Interviewer: The target is a DUF4399 domain-containing protein from Aneurinibacillus.

Target sequence: MNKTIMCGLMIALAFMFAGCQGQMPKALPEQPEESREVLAQSPSLAVSHSIEGNTVYLTFLTRNFMYVPEGATELRYGEGHVHVRVDGKLSRVYANNFKVGNLTPGAHTFEVELVRNNGNPYPNTKITFTITIKQSQTS

Starting minibinder: MDKYVFIILENGKEVYARLSEDNILYIPNLEDGELKEYPIDLDKIDLTFIDADGEKIYKAEVEDKEGNIITIYIKLVEEQ

Computed backbone of the complex, before any changes:
């Protein structure tokens, strides 16, 4: 009984693997999840900020994304740059940070999005937020 | 439809993140800064306080795919 349990464990693993007949994973070691995850992961974005007077410093935190130099035209998935709109004014940013100076006091609308080299957006990467610039009167 | 959240992390870092229609937040890992996916249940977040501008601040516990739980403070932003 006890010796059979040890053999049963190894056999159970083999049966579980052999029981998956939906596809034909016949190759030697199969690595479907590792390969597919690397190839299929889409870019994502979060934006960190700091405010100094009338200036906003943005940092773009990304996953599955690589910056390419300005002027690059090849369309490789996961490569591109950042579009930043401040009150509707577009800036193209090819780095993980951006400085927005000379903002008037009050609320300013920021829109940040990852884009391909041709400017087409990566889906589900757009973030819109408002930053309020204070008068530097009391500190 | 697009919703955005302002998040205060445990280290005090402030982050704007997209809240997808599937209610997933992308929040940086405090160790390496890599974004991780945190599904969030908006029915289970707790109103913690209202700031001086009248904005509601919620406390949420969110769990990644590996079962790690973090506590965040978020402000829901409905508009562009």
């Amino acid at each position: 009984m006890n010796k059979t349990i040890m053999c049963g464990l190894m056999i159970a693993l083999a049966f579980m693997f052999a029981g998956c007949q939906g596809q034909m994973p016949k190759a030697l070691p199969e690595q479907p999840e590792e390969s597919r995850e690397v190839l299929a992961q889409s870019p994502s974005l979060a934006v960190s900020h700091s405010i100094e007077g009338n200036t906003v410093y943005l940092t773009f935190l990304t996953r599955n994304f690589m910056y390419v130099p300005e002027g690059a035209t090849e369309l490789r998935y996961g490569e591109g740059h950042v579009h930043v709109r401040v009150d509707g004014k577009l800036s193209r940013v090819y780095a993980n940070n951006f400085k927005v100076g000379n903002l008037t006091p009050g609320a300013h609308t920021f829109e940040v999005e990852l884009v391909r080299n041709n400017g087409n957006p990566y889906p589900n990467t757009k973030i819109t937020f408002t930053i309020t610039i204070k008068q530097s009167q009391t500190s | 439809m697009d919703k955005y959240v302002f998040i205060i992390l445990e280290n005090g870092k402030e982050v704007y993140a997209r809240l997808s229609e599937d209610n997933i937040l992308y929040i940086p890992n405090l160790e390496d800064g890599e974004l991780k996916e945190y599904p969030i249940d908006l029915d289970k977040i707790d109103l913690t306080f209202i700031d001086a501008d009248g904005e509601k601040i919620y406390k949420a516990e969110v769990e990644d795919k590996e079962g790690n739980i973090i506590t965040i403070y978020i402000k829901l932003v409905e508009e562009q």

Designer: Every structure and outcome here is a computed prediction, with no measured affinity behind it.

Interviewer: What does L to F at position 76 of the binder do?

Designer: It scores below the starting design, which remains the parent, the one each new swap builds on. L76, in strand 7, has no steady target contact, yet phenylalanine leaves the binder without a reliable placement. The contacts don't explain why.

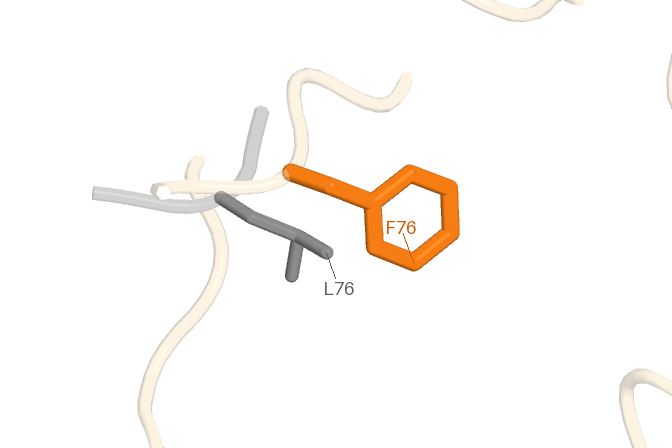
L to F at position 76, with the old side chain gray, the new one orange, and no target residue (blue in other close-ups) near enough to show. The close-ups each come from a single predicted structure, whose polar contacts are dashed; the text goes by what most predictions agree on, which may be fewer bonds.

Interviewer: And E to S at position 14?

Designer: The calculation disfavors it. E14, in strand 2, only grazes the target's V47, S48 and H49, so its contacts say little about why the pose becomes uncertain with serine.

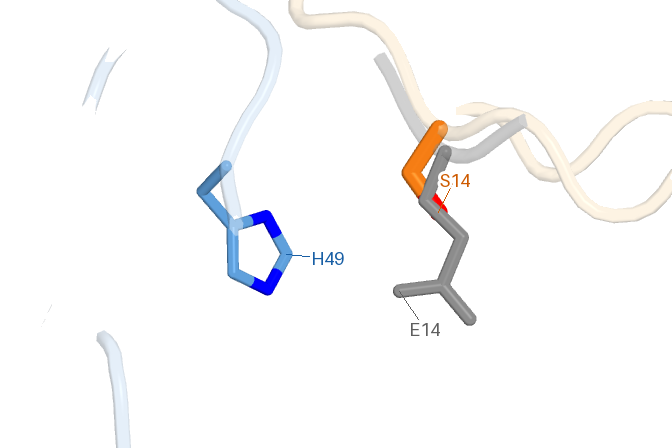
E to S at position 14, overlaid on the parent's pose near target H49.

Interviewer: What about Y to S at position 4 with R to N at position 18?

Designer: This design scores far above the parent and replaces it. In strand 1, Y4 lies against the target's K126, I127 and T128; S4 keeps the latter two and adds a hydrogen bond to the T128 backbone. In strand 2, N18 gives up arginine's contact with target I127 but still meets N124 and hydrogen-bonds to the K126 backbone. Short polar side chains may suit this accessible stretch of backbone, though neither swap can take the credit alone.

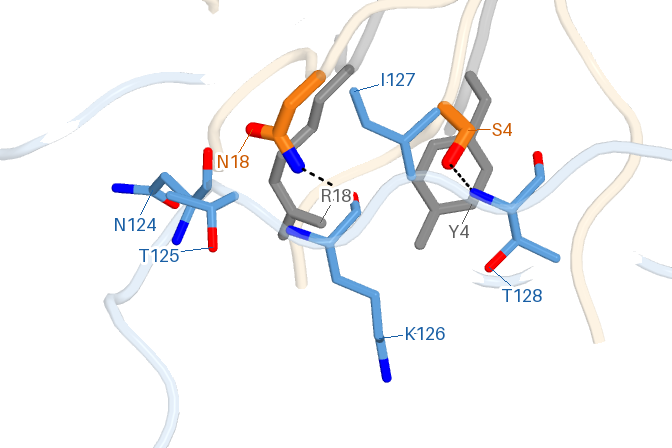
Y to S at position 4 and R to N at position 18, beside target N124 through T128.

Interviewer: A to V at position 17, N to L at position 18, and L to I at position 35?

Designer: Together they are predicted to destabilize the complex greatly. L18 still meets target N124, but its hydrocarbon side chain cannot hydrogen-bond to K126, a plausible cost. V17 only brushes the target, and I35, in strand 4, keeps leucine's contacts. Elsewhere, binder Y26 leaves target S44, while binder P28 and E37 gain packing with A46 and a salt bridge with R63, respectively.

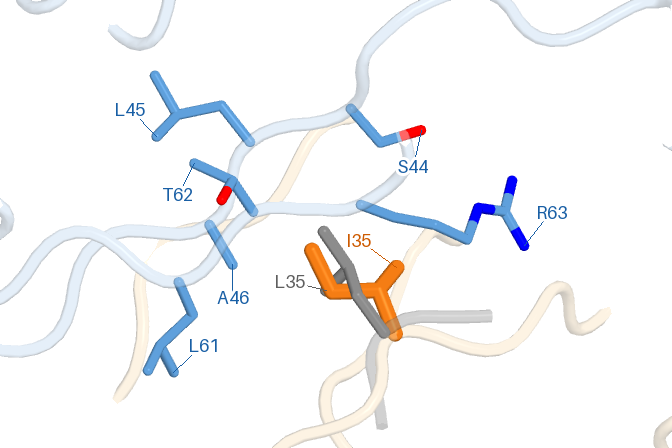
L to I at position 35, among target S44 to A46 and L61 to R63.

Interviewer: How does L to S at position 35 fare alone?

Designer: It scores far below the parent. L35 nestles against the target's S44, L45, L61, T62 and R63, and its backbone hydrogen-bonds to R63. With serine, no dependable pose emerges, suggesting that this patch across two target strands needs a substantial nonpolar side chain.

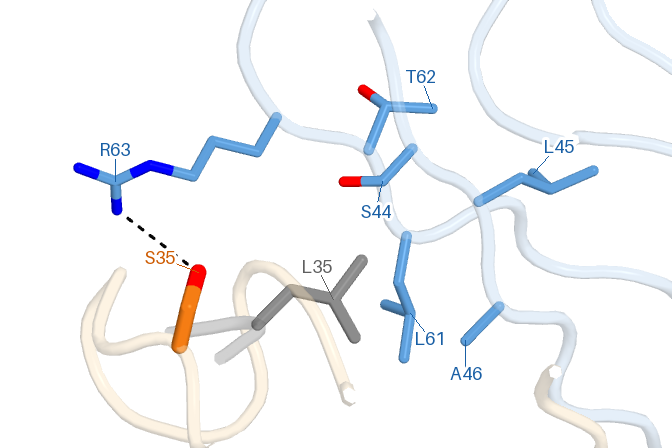
L to S at position 35, facing target L45, L61 and R63.

Interviewer: And P to V at position 28?

Designer: That is strongly disfavored. P28, in strand 3, rests on target L61. Valine also reaches R63, and binder V77 gains target F129, but the pose shifts: binder L35 loses L45, T62 and its hydrogen bond to R63. Proline's rigidity may help keep L35 seated.

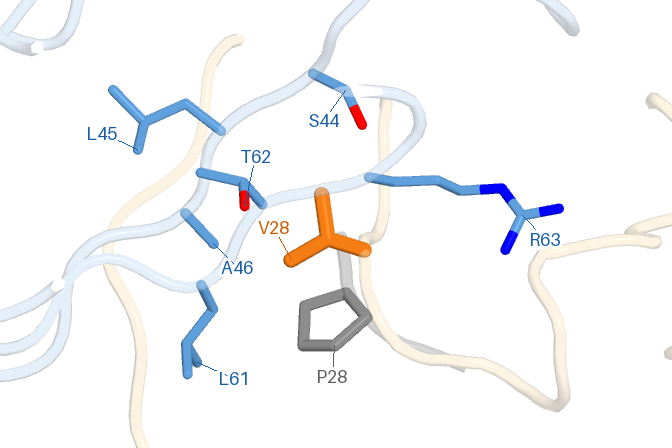
P to V at position 28, with the parent overlaid on the new pose near target L61 and R63.

Interviewer: What of A to V at position 17 with V to M at position 77?

Designer: The pair scores below the parent. A17, in strand 2, skims target I127, whereas V17 presses against target A46, as binder L35 now does too. Loop position 77 makes no lasting contact either way. The added packing doesn't account for the decline.

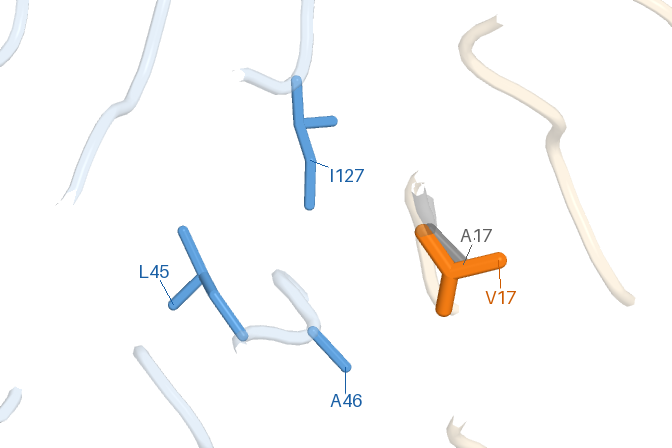
A to V at position 17, near target L45, A46 and I127.

Interviewer: V to F at position 15, Y to N at position 16, and S to Y at position 20?

Designer: The calculation heavily disfavors this design. All three lie in strand 2, where V15 and S20 touch the target only lightly. Y16, however, pairs backbone to backbone with target V47 and packs against H49 and F129. Losing that ring could be why the binder has no convincing placement, but the swaps aren't separated.

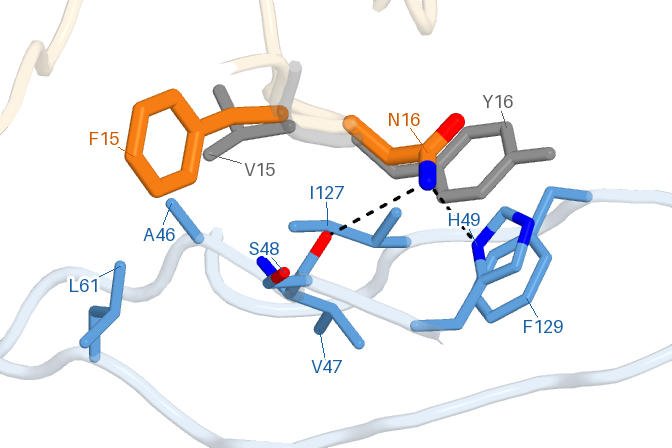
V to F at position 15 and Y to N at position 16, near target V47, H49 and F129.

Interviewer: How about V to S at position 15, E to Y at position 21, and E to R at position 34?

Designer: It scores far below the parent, and its pose is uncertain. V15 brushes the target around S48, E21 sits in a loop without steady contact, and E34, in strand 4, grazes target R63. Arginine there might repel R63, though any of the swaps could contribute.

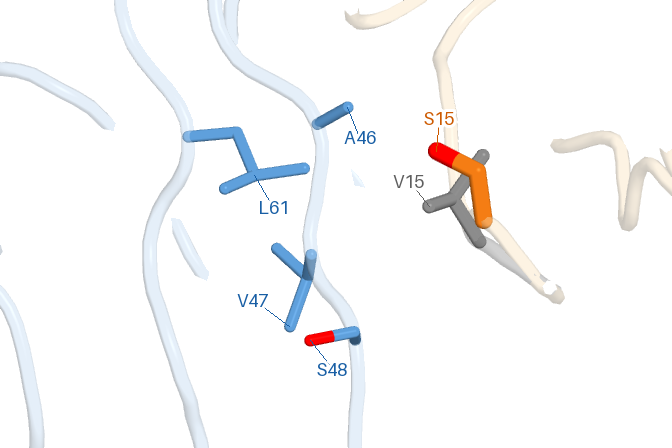
V to S at position 15, overlaid on the parent's pose near target A46 to S48 and L61.

Interviewer: And Y to K at position 16 by itself?

Designer: It is predicted to destabilize the complex severely. The backbone pairing with target V47 and the packing with H49 and F129 disappear, and the binder adopts a different pose. A flexible, charged lysine apparently cannot replace the broad ring that helps hold the strands together.

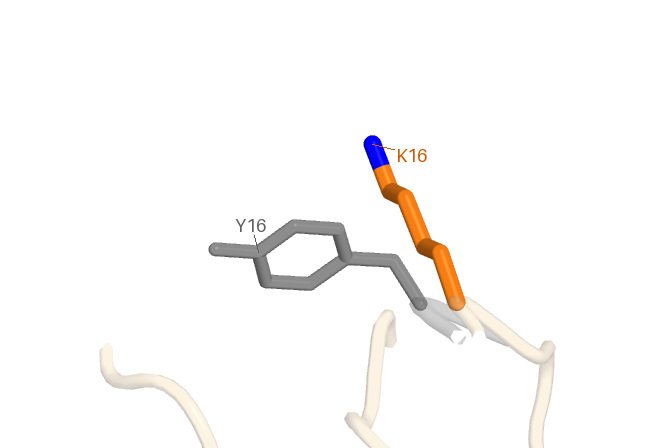
Y to K at position 16, with the parent overlaid on the new pose.

Interviewer: What happens with L to Y at position 9?

Designer: The calculation favors it, and it becomes the parent. Neither residue at this strand 1 position makes steady contact with the target, so the contacts leave the gain unexplained.

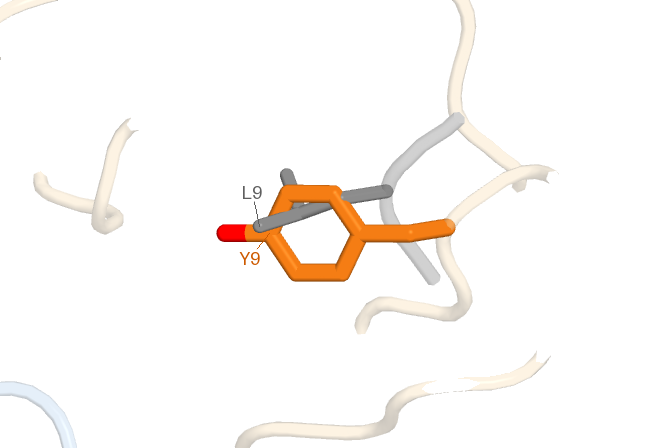
L to Y at position 9, with no target residue in range.

Interviewer: V to Y at position 15, P to R at position 39, and V to M at position 77?

Designer: These are predicted to stabilize the complex, and all three carry forward. Where V15 merely skims target V47 and S48, Y15 lies against S48 and L61. R39, in strand 4, has no steady contact, M77 only grazes target T128, and binder S20 loses its packing with N124. Tyrosine's longer reach is the likeliest explanation, although no design isolates it.

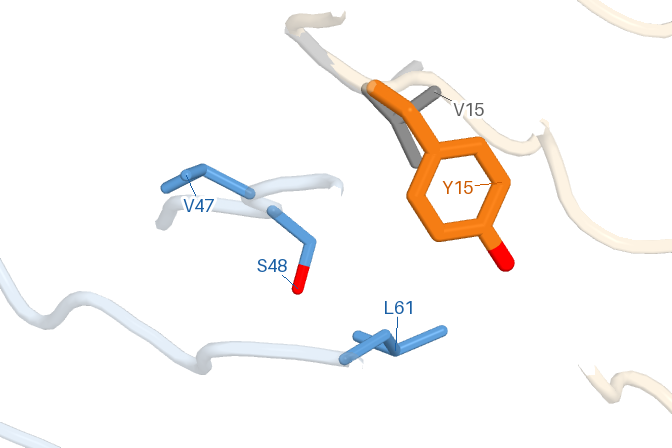
V to Y at position 15, beside target V47, S48 and L61.

Interviewer: And I to P at position 24?

Designer: That scores far below the new parent. Position 24 holds no target contact before or after. Proline lacks the backbone NH used in sheet hydrogen bonds, so it may disturb strand 3 of the binder itself.

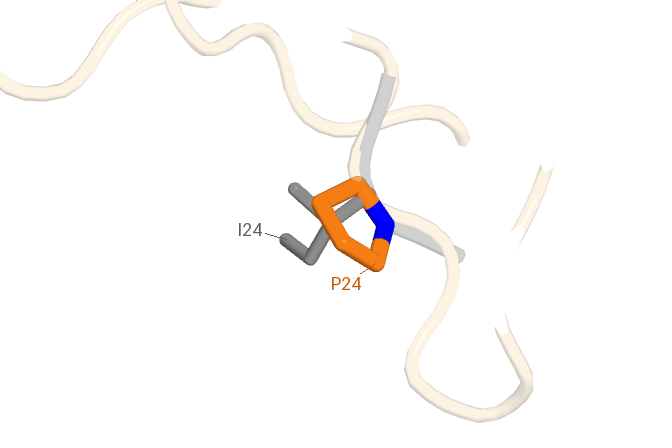
I to P at position 24, with no target residue nearby.

Interviewer: What about Q to S at position 80?

Designer: It scores about level with the parent, which is kept. The terminal Q80 only brushes target T128, and losing that touch with serine seems to matter little.

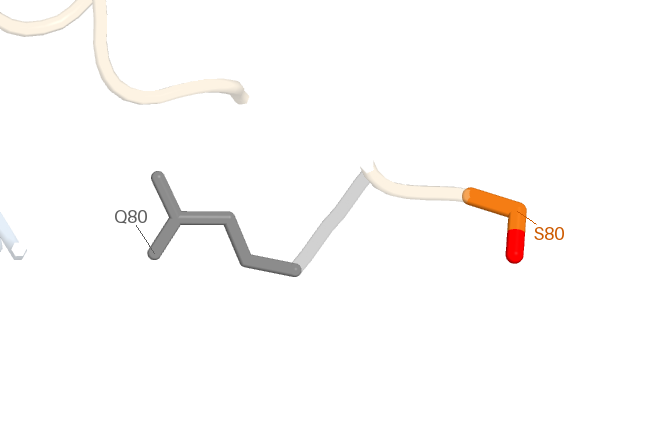
Q to S at position 80, with the parent overlaid on the new pose.

Interviewer: Y to S at position 16 with S to L at position 20?

Designer: The pair is disfavored. S16 retains the backbone bond to target V47 and contact with F129 but loses H49. L20 now packs against target N124, while binder N18 trades its packing there for a hydrogen bond to the N124 backbone. Binder S4 loses target I127, and binder E34 loses the salt bridge it makes with R63 in this parent. Strand pairing can evidently survive without the ring, though with less packing around it.

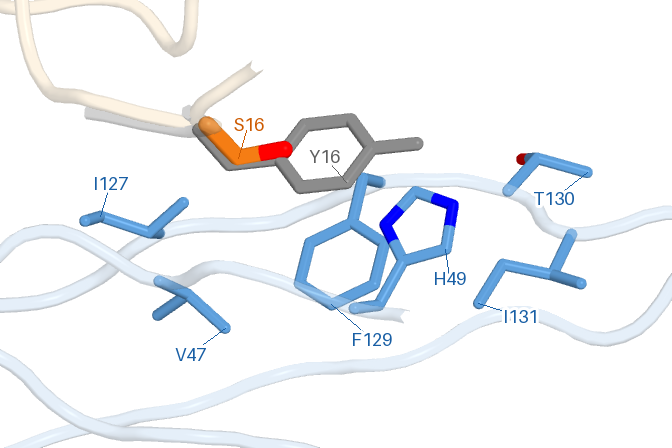
Y to S at position 16, near target V47, H49 and F129.

Interviewer: A to I at position 17, A to V at position 60, and M to E at position 77?

Designer: This design is predicted to destabilize the complex considerably. I17 gains target A46, while V60, in strand 6, and E77 have no steady contact. Binder S4 loses its packing with I127 and T128, and E34 its salt bridge to target R63. Bulk at position 17 may nudge the binder out of place, but it always comes with other swaps.

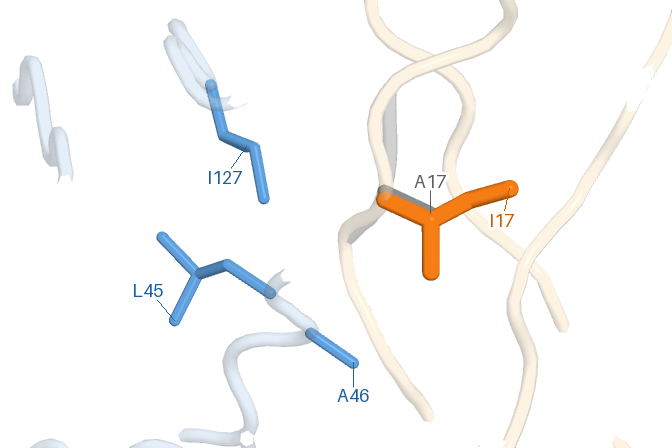
A to I at position 17, near target L45, A46 and I127.

Interviewer: And E to L at position 14 with A to S at position 17?

Designer: They score far below the parent. Both positions still touch the target only lightly. Binder Y16 adds packing with V47 and a hydrogen bond to H49, but S4 again loses its packing with target I127 and T128, which may outweigh those gains.

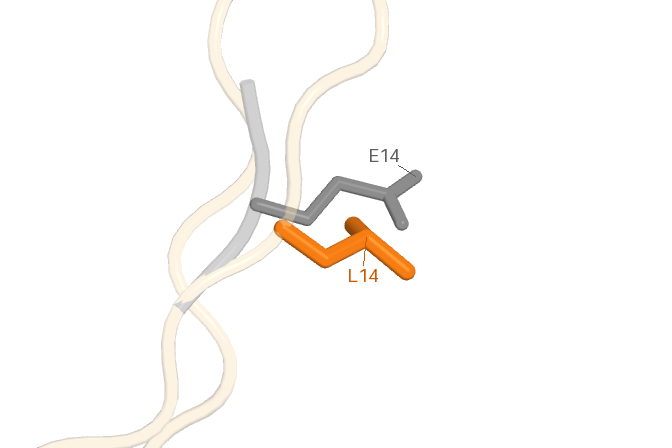
E to L at position 14, with no target residue close enough to draw.

Interviewer: S to L at position 4, L to Y at position 35, and Q to S at position 80?

Designer: The combination is strongly disfavored and yields no trustworthy pose. Leucine cannot make serine's hydrogen bond to target T128, and tyrosine may be too large for the patch around target L45 and L61. The swap at position 80 is about neutral alone, so suspicion falls on the other two.

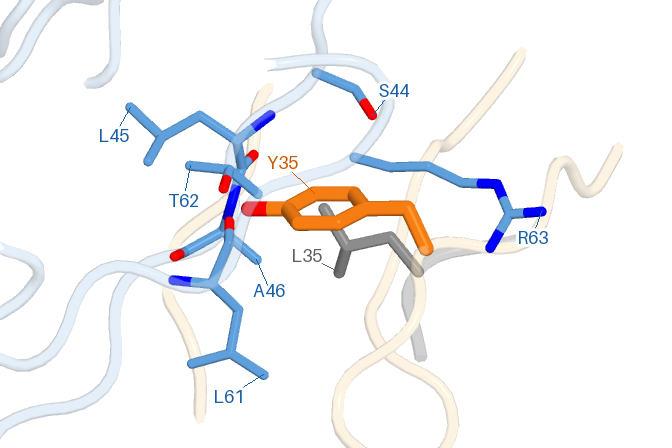
L to Y at position 35, overlaid on the parent's pose near target L45, L61 and R63.

Interviewer: What does L to V at position 35 do?

Designer: It scores far below the parent. Valine keeps the target's L61 and T62 but loses S44, L45 and R63. New contacts from binder Y26 to N124 and binder P28 to A46 don't compensate. Being nonpolar seems insufficient without leucine's length and shape.

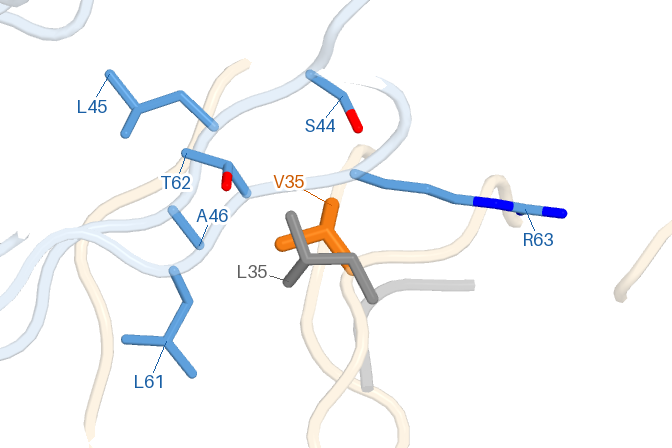
L to V at position 35, among target S44 to A46 and L61 to R63.

Interviewer: Which design comes out best overall?

Designer: The one carrying S4, Y9, Y15, N18, R39 and M77. It scores far above the start, and its interface is predicted with confidence.

Final sequence: MDKSVFIIYENGKEYYANLSEDNILYIPNLEDGELKEYRIDLDKIDLTFIDADGEKIYKAEVEDKEGNIITIYIKLMEEQ

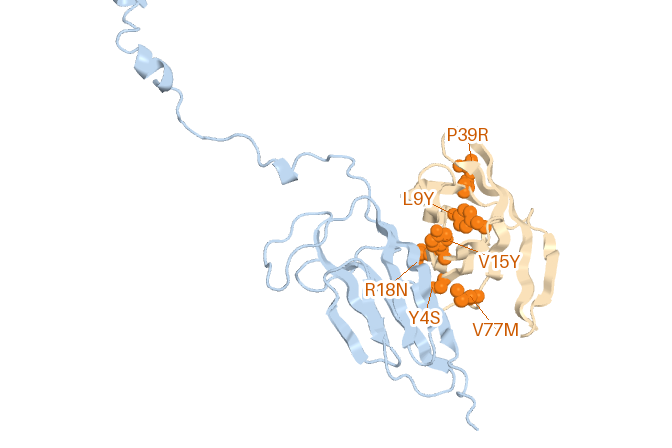
The final complex, with the target pale blue, the binder pale orange and side chains changed from the start as orange spheres.

Interviewer: So what does this target want from a binder?

Designer: The predictions favor a strand paired with the target's V47 backbone, with tyrosine at binder position 16 covering H49 and F129 and, probably, an aromatic at 15 reaching S48 and L61. They favor leucine at 35 against the target's S44, L45 and L61 to R63, and short polar residues at 4 and 18, taken together, hydrogen-bonding to the target backbone at T128 and K126. Binder Y26 against S44 and an acidic E34 opposite R63 complete the modelled interface.

They disfavor shrinking L35, putting lysine at 16, replacing P28 with valine and introducing proline at 24. Every design that replaces A17 also scores lower, though always alongside other swaps. Extra contacts tend not to pay when they come at the expense of those made by S4 or L35.